# Mutating a nanobody against a Brassica NYN domain protein

The target is an NYN domain-containing protein from Brassica, and the sequence used here may be just one domain of it. The site in question is mostly helical, with adjoining loops, and mixes hydrophobic and charged side chains.

Target sequence: MDPIGISRTLKDLGSKKSVTSVCVMLDTDDIPIPEPNEIQEKVRIHLRQEGYHGMVSTKAFYSDKNQFSDKQAEEYCNYGMKPILLRGDRGSRIRMMLVDMVFWVEARSNEPVYVLVISKDENLEKDAMFSTVRQLLGEHRDFHLTVAQPDTILGFPS

The binder is a 124-residue nanobody (VHH), with three variable loops, CDR1 to CDR3, on a framework.

Starting sequence: QVKLEESGGGSVQTGGSLRLTCAASGRTSSSMIMGWFRQAPGKEREFVSGILSTGEVLGYADSVKGRFTISRDNAKNTVDLQMNSLKPEDTAIYYCAAVAFGRKSSSGRGGSYWGQGTQVTVSS

The two are predicted to dock like this:
């Protein structure tokens, strides 16, 4: 049967890569800090729609400009999410996010992994270091990464 | 496979300096990312600094910026961490780490590689 889209799409969603681990990287620059229950609910809906059923590890990167309160950080931890403070200019913070991502990916053996980056930064995918690391990981192992706008995933007003 | 050996740890007084060296041996790749992590007693392992095979620095932990400098020598397959203006808070076991990239069909395994660690103790 030549897949006309529907059958292949359902098969791809249902058996796609047999991913056992998913990393969600929330870049909170320039967005309101989301409630952790909203992240958990909306991210899981998105991942199920894309056919990803592995264990989900969620990290929320914030900066001095959008700091988590102690209460917010505690709430994130109670939901199993990791708030991570990054300091320095935007370029330095992108590099630190990439370091965290690389080590997370490589801590999983050769299994297929998926990374979802949620960021309002329209220039993130054009960043030279981001592009280089993404390419190196893709050449090295079964690695898939997508960047999504927060309003696409979490429903923030634009 | 990659094997990492740290050297240069030891004891020093506040304000002193130490230089850690990590030597990588075995099959290495030009796309290897290398760096340093540390673990103080009772705390989680934390990132200190990383550097790409190009020599471009990925970054420094905020607590060490301006005091620590990472560098690498691809001809010697070494990465150094120069630690100046040391504080008691820098006391930890320092681990060298590497992420090796290769071609997907390579039998050389990518992934994270860790040294055994070297103790740095900074006394008042």
């Amino acid at each position: 049967m030549d897949p006309i889209g529907i059958s292949r799409t359902l098969k791809d969603l249902g058996s796609k890569k047999s991913v056992t681990s998913v990393c969600v990287m929330l870049d909170t620059d320039d967005i309101p800090i989301p409630e952790p229950n909203e992240i958990q609910e909306k991210v899981r809906i998105h991942l199920r729609q894309e056919g990803y059923h592995g264990m989900v590890s969620t990290k929320a990167f914030y900066s001095d400009k959008n700091q988590f309160s102690d209460k917010q950080a505690e709430e994130y931890c109670n939901y199993g999410m990791k708030p991570i403070l990054l300091r320095g200019d935007r370029g330095s913070r992108i590099r630190m996010m990439l370091v965290d991502m690389v080590f997370w990916v490589e801590a999983r053996s050769n299994e297929p992994v998926y990374v979802l980056v949620i960021s309002k930064d329209e220039n993130l995918e054009k960043d030279a270091m981001f592009s280089t690391v993404r390419q190196l990981l893709g050449e090295h192992r079964d690695f898939h990464l997508t960047v999504a706008q927060p309003d696409t995933i979490l429903g923030f007003p634009s | 496979q990659v094997k990492l050996e740290e050297s240069g740890g030891g004891s020093v007084q506040t304000g002193g300096s130490l230089r850690l060296t990590c030597a990588a041996s075995g099959r290495t790749s030009s796309s290897m990312i290398m760096g340093w992590f540390r673990q103080a007693p009772g705390k989680e392992r934390e990132f200190v600094s990383g550097i790409l095979s190009t020599g471009e620095v990925l970054g420094y932990a905020d607590s060490v910026k301006g005091r620590f400098t990472i560098s690498r020598d691809n001809a010697k397959n070494t990465v150094d961490l120069q630690m100046n203006s040391l504080k008691p808070e820098d006391t930890a076991i320092y681990y060298c780490a590497a992420v090796a990239f290769g071609r997907k069909s390579s039998s050389g395994r990518g992934g994270s590689y860790w040294g055994q660690g070297t103790q740095v103790t900074v006394s008042s």

Residues are numbered sequentially along each chain, not by an antibody scheme. All structures and binding outcomes here are predictions from modelling, not measurements. Each mutant is made from, and compared with, the best design so far, called the template. The first template is the starting design, which cannot be placed on the target with confidence.

## 1. L58→P

Where does the L58→P mutant stand relative to the template in predicted binding?

Prediction: Behind the template, which is kept. Binder position 58 lies in CDR2, where proline shortens the hydrophobic side chain and restricts the backbone. Neither version has a reliable pose, so no contact can be blamed.

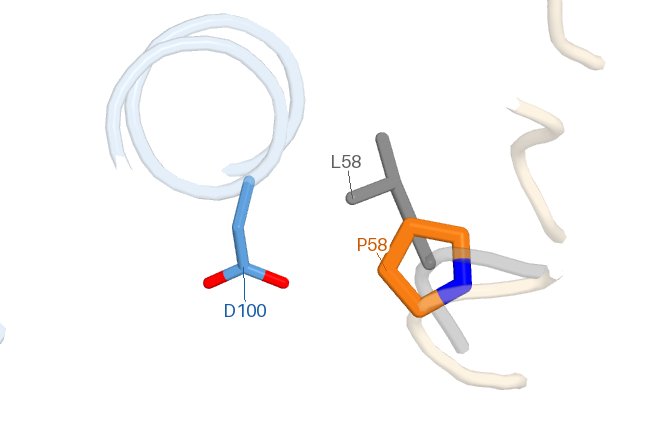
L58→P near target D100, with the old binder laid onto the new pose, the old side chain gray, the new one orange and target residues blue. In every panel, a dashed line is a polar contact in that particular model; the text counts only contacts that most of the models share.

## 2. G102→K

How does predicted affinity change with G102→K?

Prediction: It holds about steady, and the template stays. The mutation puts a long, positively charged side chain on a CDR3 position that had none. The binder's placement is uncertain before and after, so the lysine has no identifiable partner.

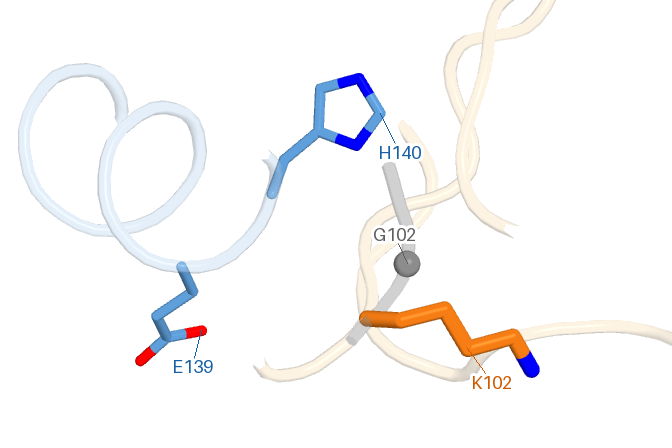
G102→K with target E139 and H140.

## 3. L58→A

Is modelled binding better after L58→A, or not?

Prediction: It is worse, and the mutation is dropped. Alanine trims this CDR2 side chain to a methyl group without proline's backbone constraint. That both lose ground hints that leucine's bulk matters, though there is still no trustworthy pose to confirm it.

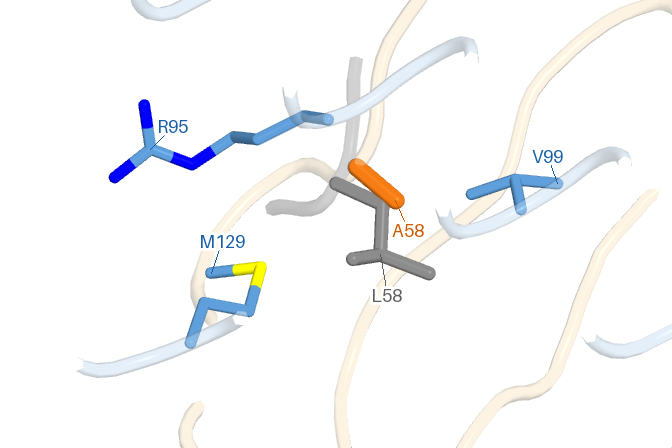
L58→A with target R95, V99 and M129.

## 4. G102→Y

Could G102→Y give the binder a tighter predicted hold on the target?

Prediction: No, the hold stays similar, and the template is unchanged. Tyrosine offers CDR3 an aromatic ring and a hydroxyl, yet the binder remains without a dependable pose. Neither large side chain tried here makes a clear difference.

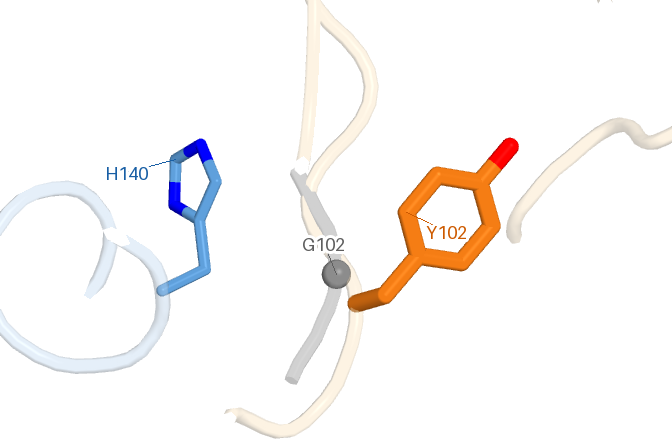
G102→Y with target H140.

## 5. I33→R

Where does I33→R place the binder against the template in predicted binding?

Prediction: Behind it, so isoleucine stays. This CDR1 mutation replaces a branched hydrocarbon with a long, charged side chain. Charge would be costly against a nonpolar surface, but with both poses uncertain, that explanation is only a guess.

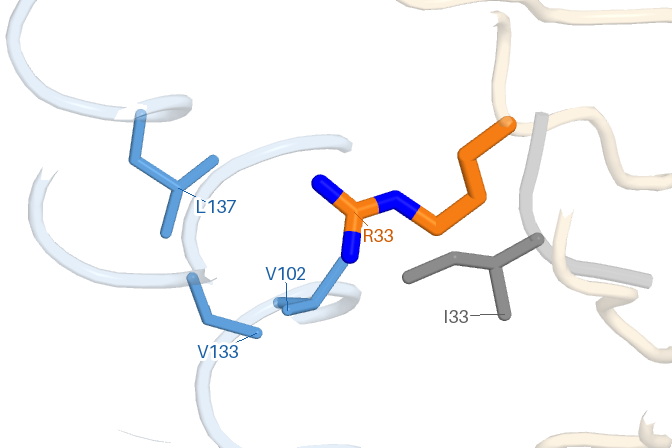
I33→R with target V102, V133 and L137.

## 6. I33→F

What happens to predicted affinity with I33→F?

Prediction: It rises sharply, and this mutant becomes the template. With isoleucine the binder has no reliable placement; with phenylalanine it settles, and its F33 rests against target F103 on a helix. Aromatic rings offer each other broad nonpolar surfaces, so this pairing plausibly anchors CDR1 in a way that neither isoleucine nor arginine can.

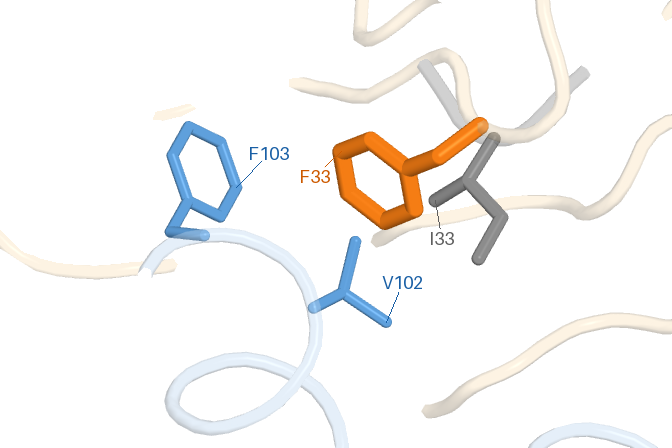
I33→F with target V102 and F103.

## 7. E56→D

Does E56→D improve modelled binding, or not?

Prediction: It does, and D56 joins F33 in the template. In CDR2, binder E56 only grazes target M129 and T132, whereas D56 packs against M129. Binder S112 also gains packing with target E106. Aspartate keeps the negative charge but is one carbon shorter, so the benefit probably comes from a closer fit.

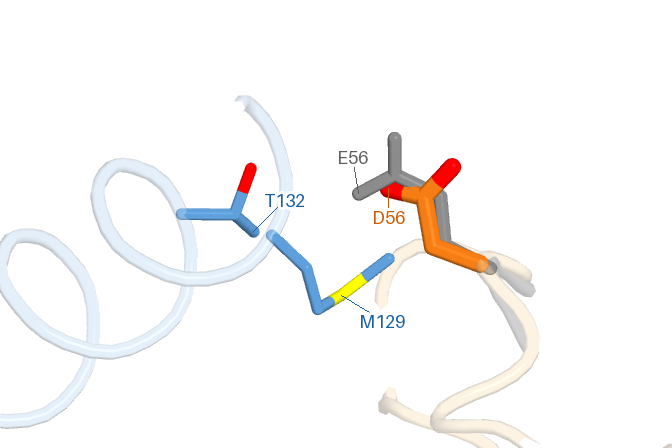
E56→D with target M129 and T132.

## 8. G102→P

Might G102→P tighten the predicted hold on the target?

Prediction: No, the hold is much the same, and glycine stays. Binder G102 has no consistent contact with the target, and P102 merely brushes target H140. Stiffening CDR3 here appears to add little in this template.

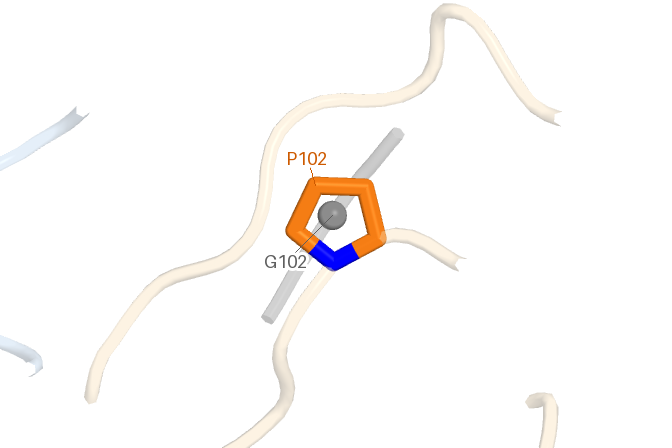
G102→P, with no target residue close enough to be drawn.

## 9. L58→Q

How does the L58→Q mutant compare with the template in predicted binding?

Prediction: It falls far behind and is discarded. Binder L58 lies against target R95, L98, V99 and M129, a largely hydrophobic patch. With glutamine, the model can no longer place the binder confidently.

Glutamine is similar in size but ends in a polar amide. Together with the proline and alanine results, this suggests that the position needs both bulk and nonpolar character.

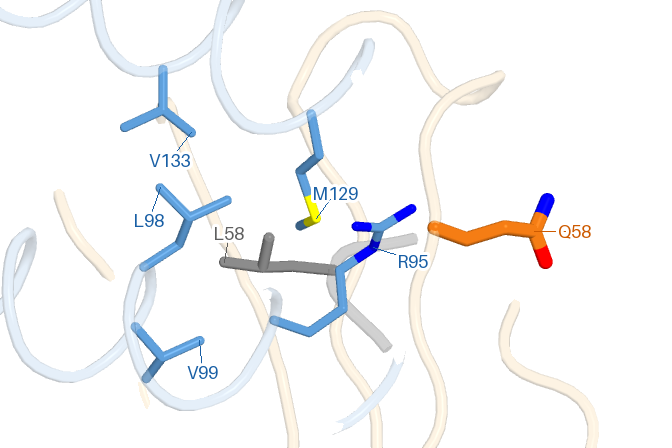
L58→Q with target R95, L98, V99, M129 and V133.

## 10. F33→V

What change in predicted affinity follows F33→V?

Prediction: It falls steeply, so F33 is retained. The binder gives up the ring that meets target F103, and its pose becomes uncertain. Valine is hydrophobic, as the original isoleucine is, so hydrophobicity alone seems insufficient. The reach and flat face of phenylalanine are the likely advantage.

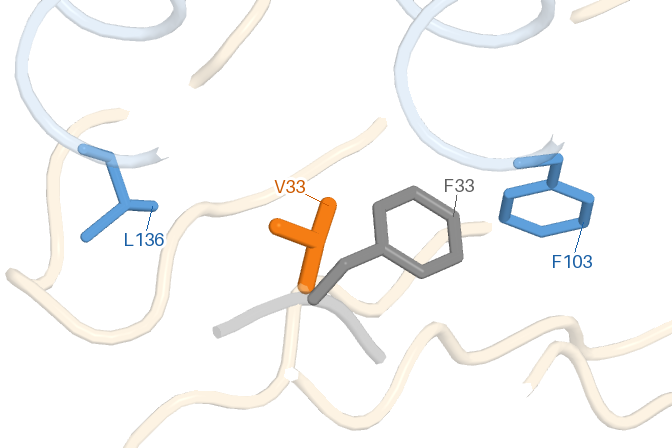
F33→V with target F103 and L136.

## 11. S107→P

Is binding expected to be better after S107→P, or not?

Prediction: Better, yes, and the template now carries I33→F + E56→D + S107→P. In CDR3, binder S107 makes no lasting target contact, while P107 lightly touches target N110 in a loop. Meanwhile, binder L58 loses its packing with target R95, and binder S112 its packing with target E106.

These contacts do not explain the gain. Proline may help by holding CDR3 in a suitable shape.

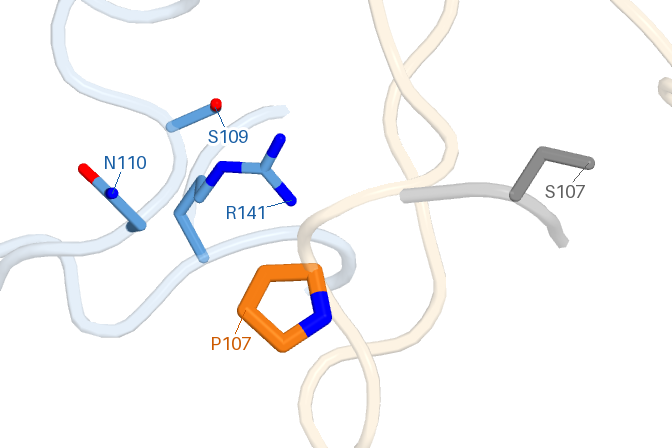
S107→P with target S109, N110 and R141, the old binder laid onto the new pose.

## 12. M32→V

Could M32→V give a tighter hold in the model?

Prediction: No, the hold stays similar, and methionine is kept. In CDR1, binder M32 packs against target L136 and L137; V32 keeps L136 but trades L137 for H140. Binder L58 also regains target R95. The changes seem to balance, suggesting that this spot accepts nonpolar side chains of different shapes.

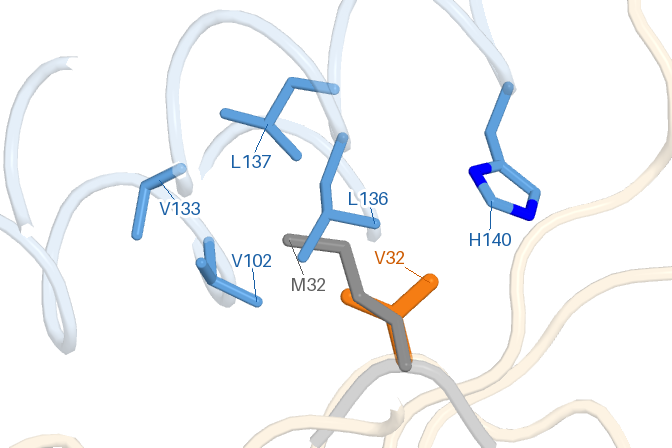
M32→V with target V102, V133, L136, L137 and H140.

## 13. F101→I

Where does F101→I leave predicted binding relative to the template?

Prediction: Behind, so F101 stays. This CDR3 ring nestles among target V105, E106, L137, H140 and R141, whereas isoleucine only skims target E106, L136 and E139. The backbone hydrogen bond from binder G111 to target E106 disappears, as does the packing of binder D62 against target G88. Binder M32 picks up target V102, which is not enough to compensate.

The smaller, branched side chain probably cannot fill the space between these helix and loop residues.

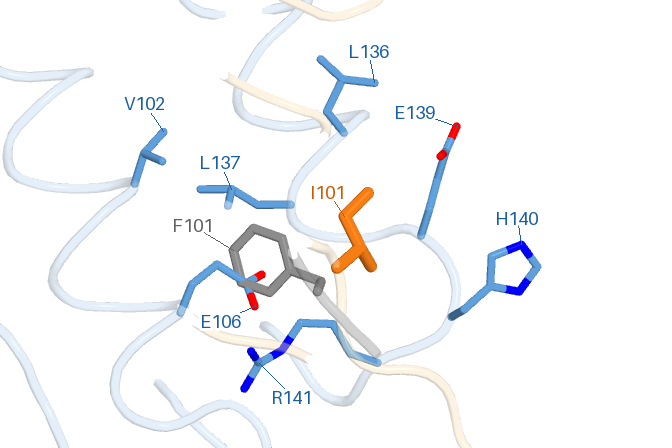
F101→I with target V102, E106, L136, L137, E139, H140 and R141.

## 14. G102→P

How does predicted affinity respond to G102→P in the template that now contains P107?

Prediction: It falls, and G102 remains. Binder G102 just brushes target H140, while P102 makes a backbone hydrogen bond to it. Binder L58 regains target R95, but binder D62 loses target G88.

The contacts give no clear reason for the decline. Because the same mutation is neutral before P107 arrives, a second proline may constrain CDR3 too much.

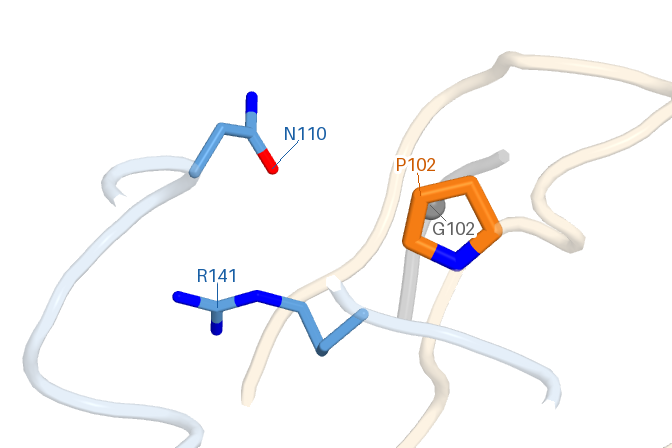
G102→P with target N110 and R141.

## 15. S31→I

Is predicted binding better with S31→I, or not?

Prediction: Not better; it is essentially unchanged, and serine stays. Neither side chain at this CDR1 position keeps a contact with the target. Added hydrophobic surface presumably earns nothing without a partner to pack against.

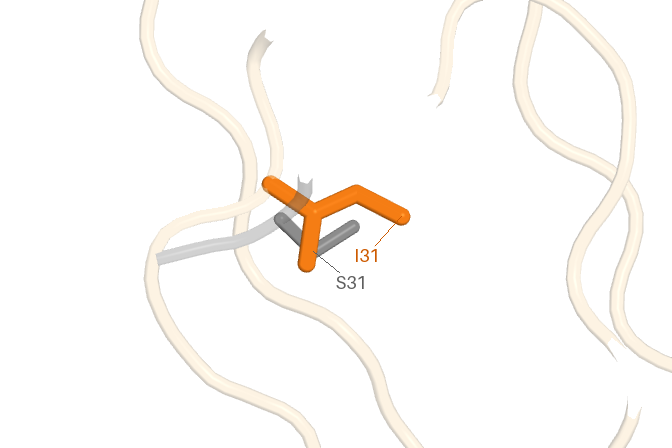
S31→I, with no target residue near enough to be drawn.

## 16. S30→G

Could S30→G strengthen the binder's predicted hold?

Prediction: No, the hold stays about the same, and the template stands. Glycine removes the side chain and gives CDR1 more freedom, but neither S30 nor G30 engages the target consistently. The serine appears to contribute little to the interface.

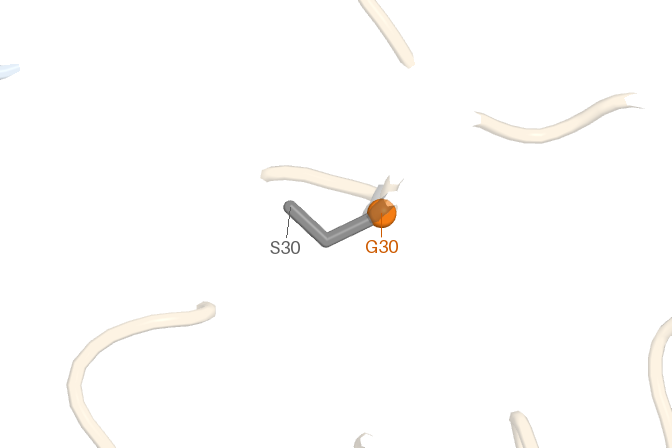
S30→G, with no target residue within drawing range.

## What this target wants from a binder

The best design carries I33→F + E56→D + S107→P. It has a confidently modelled interface and is predicted to bind far better than the start.

Final sequence: QVKLEESGGGSVQTGGSLRLTCAASGRTSSSMFMGWFRQAPGKEREFVSGILSTGDVLGYADSVKGRFTISRDNAKNTVDLQMNSLKPEDTAIYYCAAVAFGRKSSPGRGGSYWGQGTQVTVSS

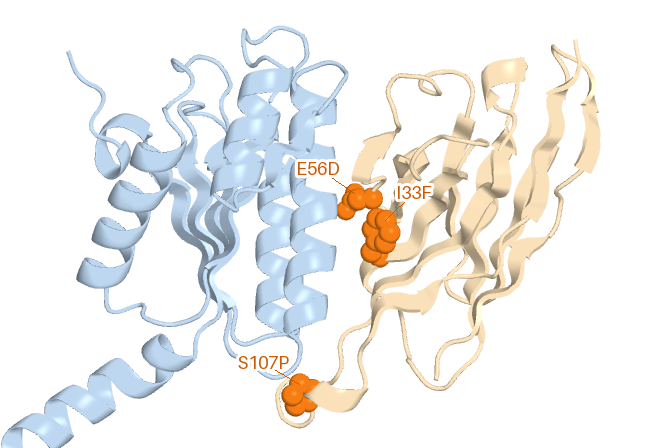
The whole final complex, with the target pale blue, the binder pale orange and side chains that differ from the start as orange spheres.

The predictions favor hydrophobic packing against the target's helices, with the clearest preferences at three binder positions. Position 33 prefers phenylalanine against target F103, which binder F37, V99 and W114 also contact. Position 58 prefers leucine against target L98, V99 and M129. Position 101 prefers phenylalanine among target V105, E106, L137, H140 and R141.

Around them, the predictions favor the shorter acid, aspartate, at binder position 56 beside target M129, and proline at binder position 107. Methionine and valine serve about equally at binder position 32, next to target L136.

Other modelled contacts are untested by mutation. Binder F47 packs against target M96 and V99, and binder L52 and T54 against target L136. Binder K65 forms a salt bridge with target D89 and a hydrogen bond to target S92. Hydrogen bonds involving backbone atoms link binder V57 to target R95, binder K104 to target G138, and binder G111 and S112 to target E106.

In the binder, the predictions argue against branched aliphatic or charged replacements for F33, small or polar replacements for L58, isoleucine in place of F101, and proline at 102 alongside P107. The mutations tried at positions 30, 31 and 102 bring no predicted gain, so the priority is to keep the well-fitted nonpolar side chains at 33, 58 and 101.